# Mutations in a nanobody modelled against a DUF4440 protein

The target was a DUF4440 domain-containing protein from a Cyclobacteriaceae bacterium.

Target sequence: MKRITYLMMLAAFAFSCVPEDKFDKATIEQEVRLMLNAYDDSVRTKGLEGEFDFLDNSDEFYWVPPGYKYAINFDSVASILRQTAPQLSYITNEWDTLRVQALSKNYASFSGVVKSVVVTSSNDTIRTKLSETGLAVKRKTGWKLLSGQTNVVR

Starting nanobody, numbered sequentially like the target: QVQLVESGGGLVQPGGSLRLSCAASGFTLKDAINSWVRQAPGEGFEWVSSIDPFGDTDDGDSAKGRFTTSRDDAKNTLYLQMSNLQPEDTGVYYCATQHAVVLHVSLDSWGQGTQVTVSS

Predicted starting complex, target first:
């Protein structure tokens, strides 16, 4: 009786041991990598206002910009971007390193280093490395940046 | 165009005081991190102090206990109150505002500097 119960439990357990979560981690991670590249392309072609297509405009959004002690909301980020955009004539960004980890069908984390080259409207060229870690969320309109932190790498 | 104009430098005796000002136009200082940076003759740049959009200040080792950074938001002006000045404080003092933007860009604007000379 115990061995038959154990065998039936083992068979049920074998059926319950379905391989990995139904969401395809590799597909989600590729979608987020594509979004992060499209974000960089948008900023390159449109300037800083190109960020707005990729930021989650919601009460859930927060970011810690370089040097800030506390996170700021979407409206504050938008204000900074709009005030800074006319001072830049040209931006290129490239991921030097990038790790993406799918957490679910709708959430992923990312972390990496970006090489940024900026030309100001006064014709100064500035080269910066940025360390960036954050969360992406999938909305009806696509993947968006939800929260995170950017810091300058010395 | 962002413009930062420092003023208030000059010659002062050891133990003396100065108040530096940095008037900004083309950008709202409250929206950024604002810093004082100095350069002694033949030396590199040294961070002196910063103030953030929330009004919180951070002081470098050279500034602790002697210098106070503040910002007047209505005048869009950054200040450095310097006290107990010593010859080692001699240098050109710059204000800088970090137009740090979220995600993949960081930009600084700098003034032309104001000379501080501490000698007897």
């Amino acid at each position: 009786m115990k061995r038959i119960t154990y065998l039936m439990m083992l068979a049920a357990f074998a059926f319950s041991c379905v391989p990995e979560d139904k969401f395809d981690k590799a597909t989600i991670e590729q979608e987020v990598r594509l979004m992060l590249n499209a974000y960089d392309d948008s900023v390159r072609t449109k300037g800083l206002e190109g960020e707005f297509d990729f930021l989650d405009n919601s009460d859930e959004f927060y970011w810690v910009p370089p040097g800030y002690k506390y996170a700021i909301n979407f409206d504050s980020v938008a204000s900074i971007l709009r005030q800074t955009a006319p001072q830049l004539s040209y931006i290129t960004n490239e991921w030097d390193t990038l790790r993406v980890q799918a957490l679910s069908k709708n959430y992923a984390s990312f972390s990496g280093v970006v090489k940024s080259v900026v030309v100001t409207s006064s014709n100064d060229t500035i080269r910066t490395k940025l360390s960036e870690t954050g969360l992406a969320v999938k909305r009806k309109t696509g993947w968006k940046l939800l929260s995170g932190q950017t810091n300058v790498v010395r | 165009q962002v413009q930062l104009v420092e003023s208030g430098g000059g010659l002062v005796q050891p133990g003396g005081s100065l108040r530096l000002s940095c008037a900004a136009s083309g950008f709202t200082l409250k929206d950024a991190i604002n810093s004082w940076v100095r350069q002694a003759p033949g030396e590199g740049f040294e961070w002196v102090s910063s103030i953030d959009p929330f009004g919180d200040t951070d002081d470098g080792d050279s500034a602790k206990g002697r210098f106070t950074t503040s910002r007047d938001d209505a005048k869009n002006t950054l200040y450095l109150q310097m006290s107990n000045l010593q010859p080692e404080d001699t240098g050109v003092y710059y204000c800088a505002t970090q137009h740090a933007v979220v995600l993949h860009v960081s930009l600084d604007s700098w003034g032309q500097g104001t000379q501080v000379t501490v000698s007897s």

Binding was never measured, and every structure and outcome described here was computed by a prediction model.

## Serine in place of Asp58

The first mutant had serine in place of Asp58, a CDR2 residue that formed a salt bridge with target Lys69. The mutation was predicted to weaken binding. No reliable pose emerged, possibly because short, uncharged serine could not replace the charge pairing.

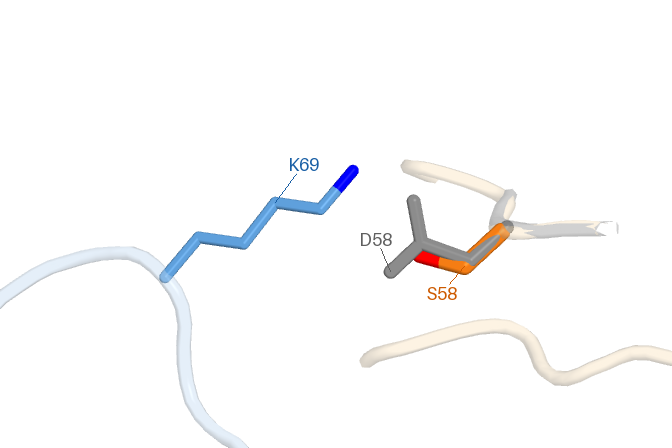
Serine in place of Asp58, overlaid on the earlier pose near Lys69, with the old side chain gray, the new orange and target residues blue. Each close-up shows one of several predicted models, with close polar atoms joined by dashes; the text counts only contacts that most of the models share.

## Tyrosine in place of Asp56

Asp56, also in CDR2, hydrogen-bonded to target Tyr70. Tyrosine in its place was predicted to be neutral. The new ring lay against Tyr70 while the nanobody's Asp52 took up the hydrogen bonding, which may have compensated.

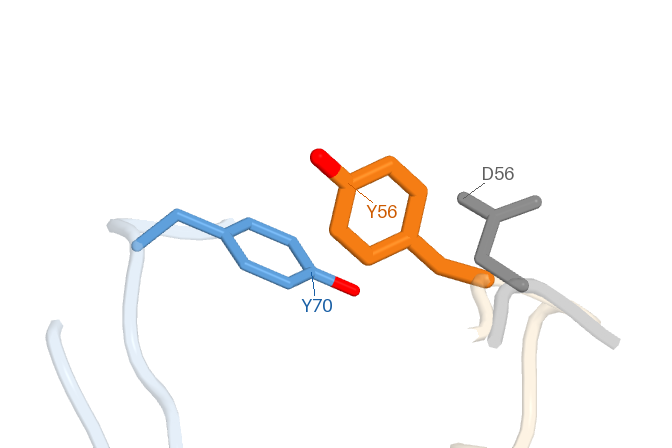
Tyrosine in place of Asp56 beside target Tyr70, with the old binder overlaid on the new pose.

## Glutamate in place of Asp52

Glutamate was tried in place of CDR2 Asp52, which only grazed target Lys69. The prediction was essentially unchanged. The longer side chain hydrogen-bonded to the Lys69 backbone, but nanobody Leu107 lost contact with target Leu88, perhaps cancelling the gain.

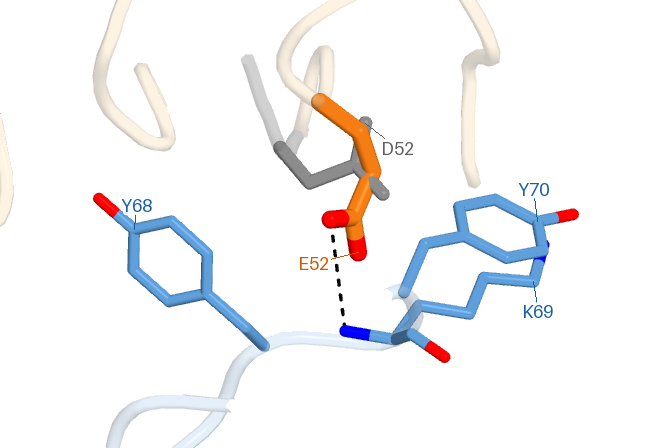
Glutamate in place of Asp52, near target Tyr68, Lys69 and Tyr70.

## Serine, aspartate and methionine at 32, 106 and 107

This mutant combined serine in place of CDR1 Ala32 with aspartate in place of Ser106 and methionine in place of Leu107 in CDR3. Ala32 and Ser106 were marginal contacts, whereas Leu107 rested on target Leu88. The set came out level in the prediction. Ser32 stayed peripheral, Asp106 met target Val152, and Met107 touched Gln87, Leu88 and Ile126, apparently preserving leucine's hydrophobic role.

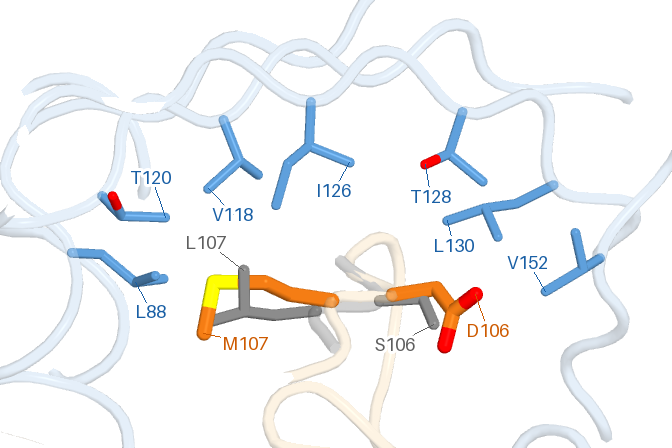
Methionine in place of Leu107 and aspartate in place of Ser106, near target Leu88, Ile126 and Val152.

## Valine in place of Ile33

Ile33 in CDR1 lay against target Gly67 and Tyr68. With valine in its place, the mutant came out behind in the prediction. It could not be placed reliably, although the shorter side chain may have fitted this loop less closely.

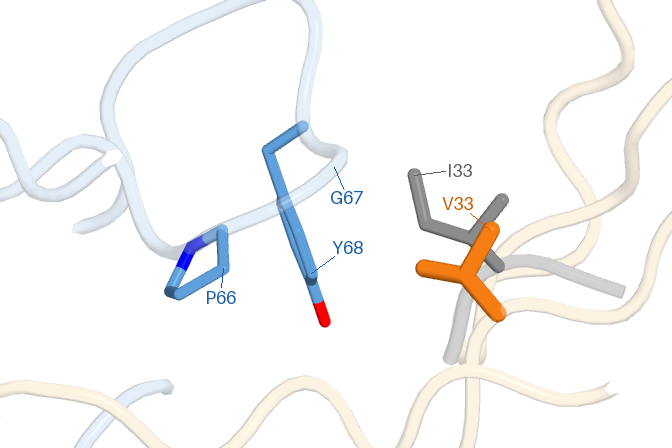
Valine in place of Ile33, near target Pro66, Gly67 and Tyr68.

## Leucine in place of Val102

Val102 in CDR3 contacted target Trp63 and Val77. Leucine in its place was predicted to be neutral. It sat against target Glu51 instead, and the nanobody's Asp58 salt bridge disappeared, so added bulk seemed to offer no advantage.

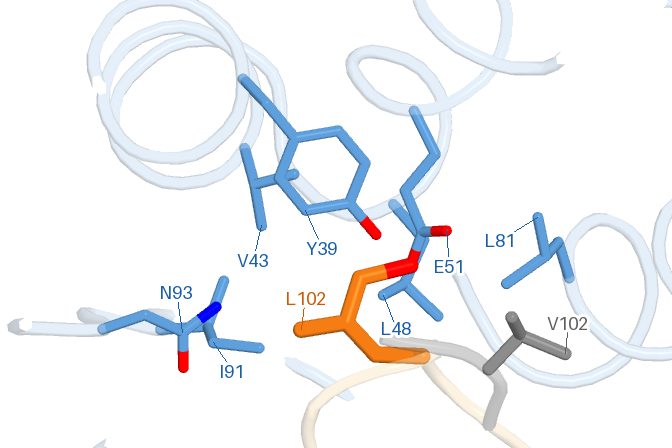
Leucine in place of Val102, near target Tyr39, Leu48 and Glu51.

## Leucine in place of Pro53

Leucine was introduced in place of CDR2 Pro53, which leaned on target Tyr68. Predicted binding hardly changed. Leucine kept the contact, suggesting that either nonpolar side chain could serve.

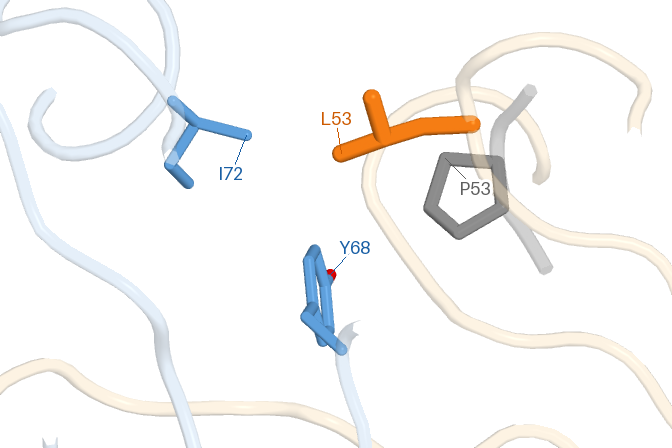
Leucine in place of Pro53, near target Tyr68 and Ile72.

## Arginine in place of Leu107

Arginine in place of Leu107, the CDR3 partner of target Leu88, was predicted to be deleterious. The model found no dependable pose. Unlike methionine, arginine brought a charge to a largely hydrophobic patch, a plausible cause.

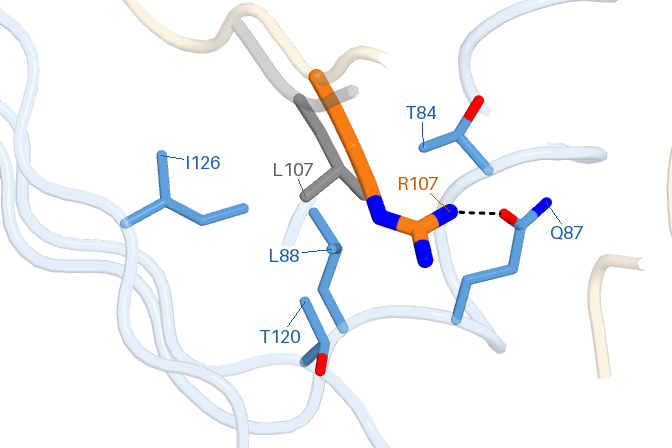
Arginine in place of Leu107, near target Gln87, Leu88 and Ile126.

## Proline in place of Val102

The next mutant had proline in place of Val102, the residue beside target Trp63 and Val77. It was predicted to strengthen binding greatly and became the current lead. Pro102 nestled against target Pro65, Val77 and Ile80, and the neighbouring CDR3 residues changed partners. Its ring may have fixed a favorable loop shape that valine and leucine did not enforce.

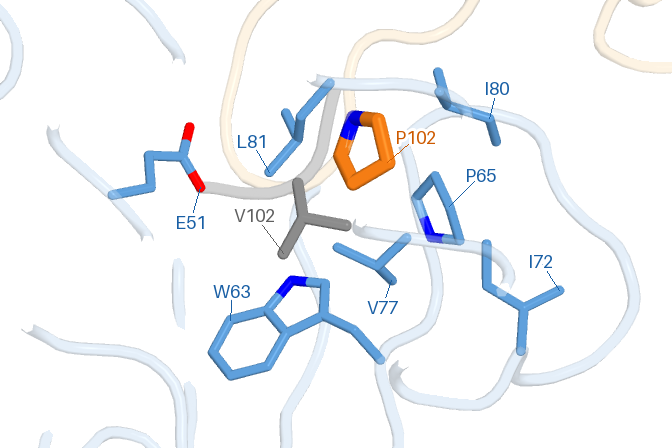
Proline in place of Val102, near target Pro65, Val77 and Ile80.

## Glycine in place of His104

In the current lead, CDR3 His104 hydrogen-bonded to target Tyr39, Glu51 and Asn93 and touched Val43 and Leu48. Glycine in its place was predicted to weaken binding. Gly104 offered only a backbone hydrogen bond to target Glu132, probably leaving the polar site unsatisfied in this mutant.

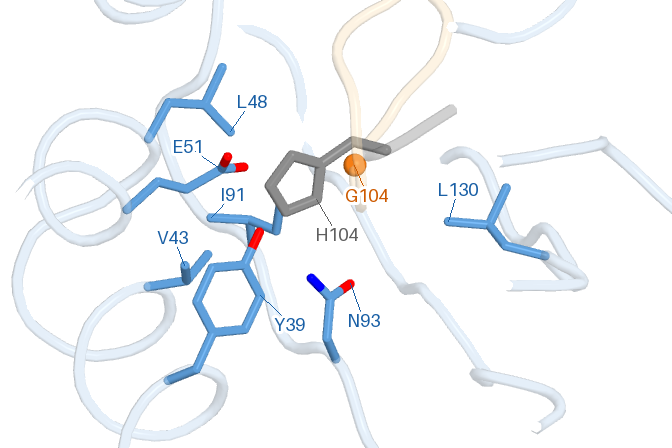
Glycine in place of His104, near target Tyr39, Glu51 and Asn93.

## Leucine, methionine and isoleucine at 102, 103 and 105

CDR3 received leucine in place of Pro102, methionine in place of Leu103 and isoleucine in place of Val105. Pro102 had contacted target Pro65, Val77 and Ile80; Leu103, Leu55 and Trp63; and Val105, Val118, Thr128 and Leu130. The mutant came out far behind in the prediction, without a credible pose. Loss of the proline or crowding by larger residues might have contributed, but these could not be separated.

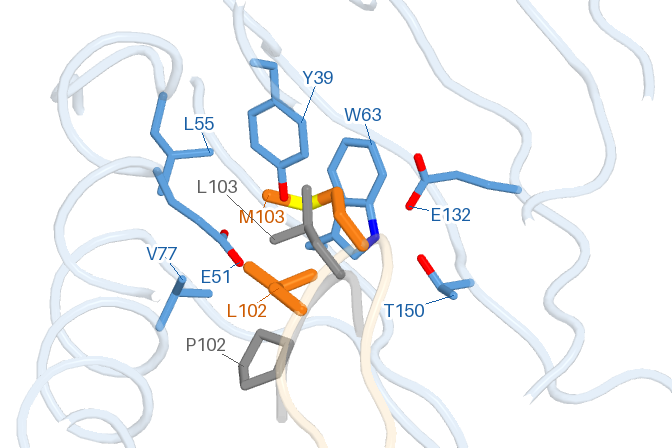
Leucine in place of Pro102 and methionine in place of Leu103, near target Leu55, Trp63 and Val77.

## Arginine in place of His99

His99 in CDR3 hydrogen-bonded to target Thr84. Arginine in its place was predicted to be beneficial, making this mutant the current lead. Arg99 bonded to target Gln87 instead, and Pro102 gained contact with target Leu81. The long, flexible donor may have allowed the loop to settle more snugly.

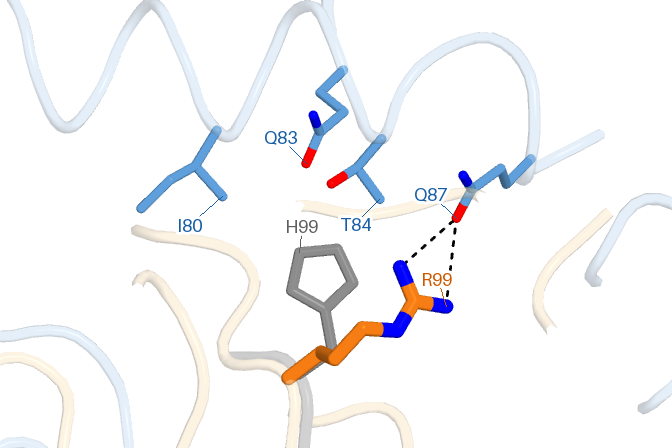
Arginine in place of His99, near target Thr84 and Gln87.

## Glutamate, tryptophan and glycine at 56, 99 and 104

This mutant carried glutamate in place of Asp56, tryptophan in place of Arg99 and glycine in place of His104. The original residues had bonded, respectively, to target Lys69, to Gln87, and to Tyr39, Glu51 and Asn93. The combination was predicted to weaken binding severely. Glu56 bonded to target Tyr70, while Trp99 and Gly104 made little contact. The accumulated loss of polar partners was a likely cause.

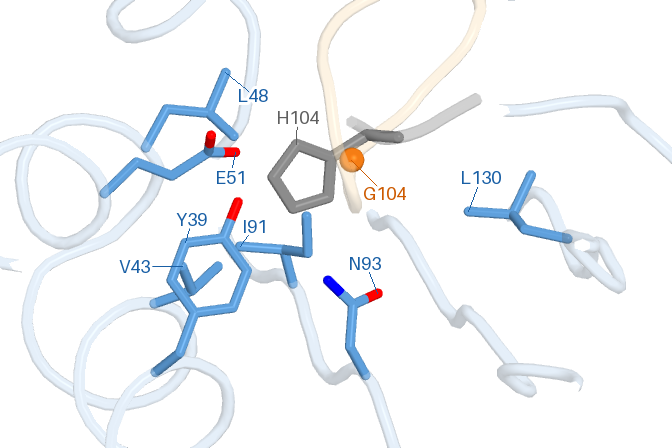
Glycine in place of His104 in the triple mutant, near target Tyr39, Glu51 and Asn93.

## Alanine, tryptophan and isoleucine at 53, 54 and 107

Alanine in place of Pro53 and tryptophan in place of Phe54 were combined with isoleucine in place of Leu107. The CDR2 pair had covered target Tyr68, Tyr70 and Ile72, and Leu107 had met Leu88. Together the mutations were predicted to be deleterious. Ala53 scarcely reached Tyr68, Trp54 exchanged Ile72 for Lys69, and Ile107 moved to Ile126. Hydrophobic fit probably suffered, though no single mutation could be blamed.

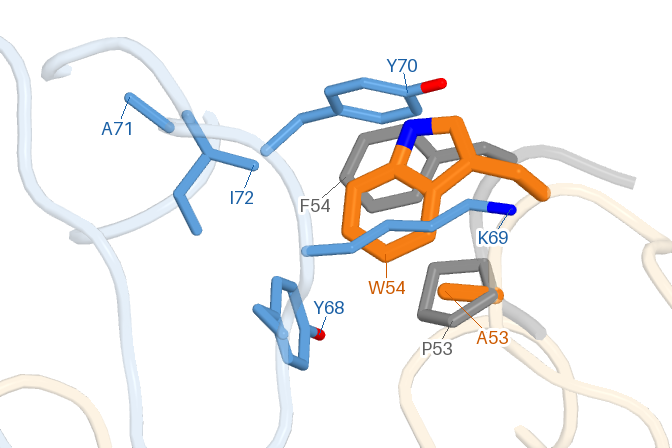
Tryptophan in place of Phe54 and alanine in place of Pro53, near target Tyr68, Tyr70 and Ile72.

## Serine, tyrosine and alanine at 52, 56 and 102

Here the nanobody had serine in place of Asp52, tyrosine in place of Asp56 and alanine in place of Pro102. Both aspartates had paired with target Lys69, and the proline had contacted Pro65, Val77, Ile80 and Leu81. The mutant fell far behind in the prediction and had no trustworthy pose. Removing the charges, the ring or both could have been responsible.

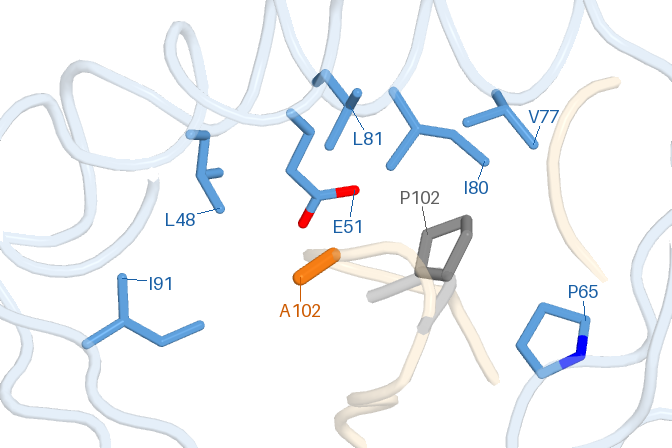
Alanine in place of Pro102, near target Pro65, Val77, Ile80 and Leu81.

## Leucine, serine and glycine at 31, 103 and 104

Leucine in place of Asp31 accompanied serine in place of Leu103 and glycine in place of His104. CDR1 Asp31 had touched target Ile80 and bonded through its backbone to Tyr68. Leu103 had contacted target Leu55 and Trp63, and His104 had bonded to Tyr39, Glu51 and Asn93.

The mutant came out ahead in the prediction and became the current lead. In a shifted pose, the Ser103 backbone took over histidine's hydrogen-bond partners, and its hydroxyl also bonded to Glu51. Leu31 kept the Tyr68 bond and lay along target Ser76, Ser79 and Ile80. Glycine was perhaps tolerated here because its neighbour filled the polar site, although individual contributions were not isolated.

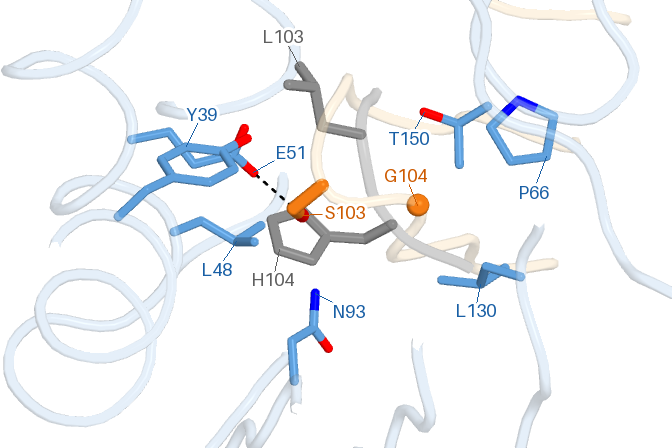
Serine in place of Leu103 and glycine in place of His104, near target Tyr39, Glu51 and Asn93.

## Arginine in place of Gln98

In the current lead, CDR3 Gln98 only brushed target Pro66, Gly67 and Tyr68. Arginine in its place was predicted to strengthen binding and was retained. Arg98 remained equally peripheral, so the contacts did not explain the gain.

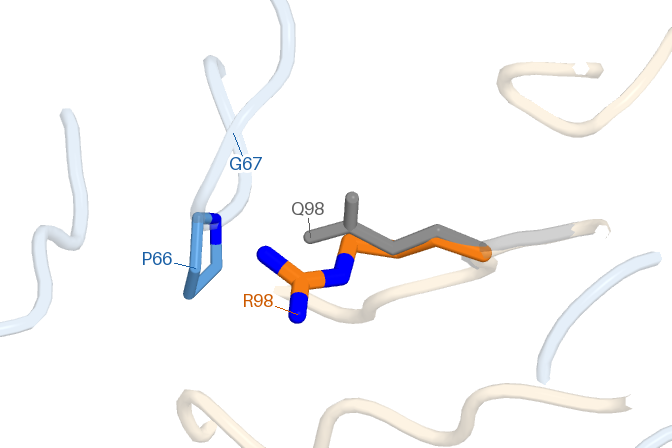
Arginine in place of Gln98, near target Pro66 and Gly67.

## What the predictions favored

The best design carried Leu31, Arg98, Arg99, Pro102, Ser103 and Gly104. It came out far ahead of the starting nanobody in the prediction, with a confidently modelled interface.

Final sequence: QVQLVESGGGLVQPGGSLRLSCAASGFTLKLAINSWVRQAPGEGFEWVSSIDPFGDTDDGDSAKGRFTTSRDDAKNTLYLQMSNLQPEDTGVYYCATRRAVPSGVSLDSWGQGTQVTVSS

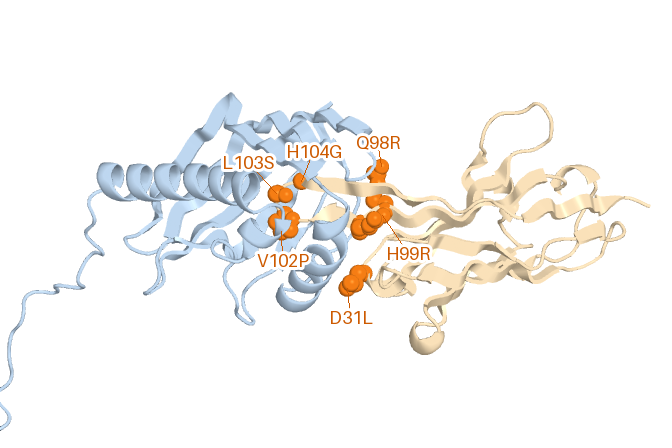
The final complex, with the target pale blue, the nanobody pale orange and side chains that differ from the start as orange spheres.

In CDR3, the predictions favored compact, rigid proline at 102, which finally rested against target Leu55, Trp63 and Val77. They also favored hydrogen bonds to target Tyr39, Glu51 and Asn93, supplied by either His104 or Ser103. Arginine suited position 99, reaching target Gln87, and position 98, for unclear reasons. Hydrophobic Val101, Val105 and Leu107 covered target Leu81, Ile91 and Leu88, respectively.

In CDR1 and CDR2, the favored design placed Leu31 against the helix bearing target Ile80, and nonpolar Ile33, Pro53 and Phe54 against the loop from Gly67 to Ile72. Acidic residues faced target Lys69, with Asp58 less tolerant of the change tried than Asp56.

The predictions argued against shortening Ile33, removing the charge at 58, placing arginine at 107, or removing the His104 side chain without another residue taking over its bonds. Both combinations that gave up Pro102 were also strongly disfavored.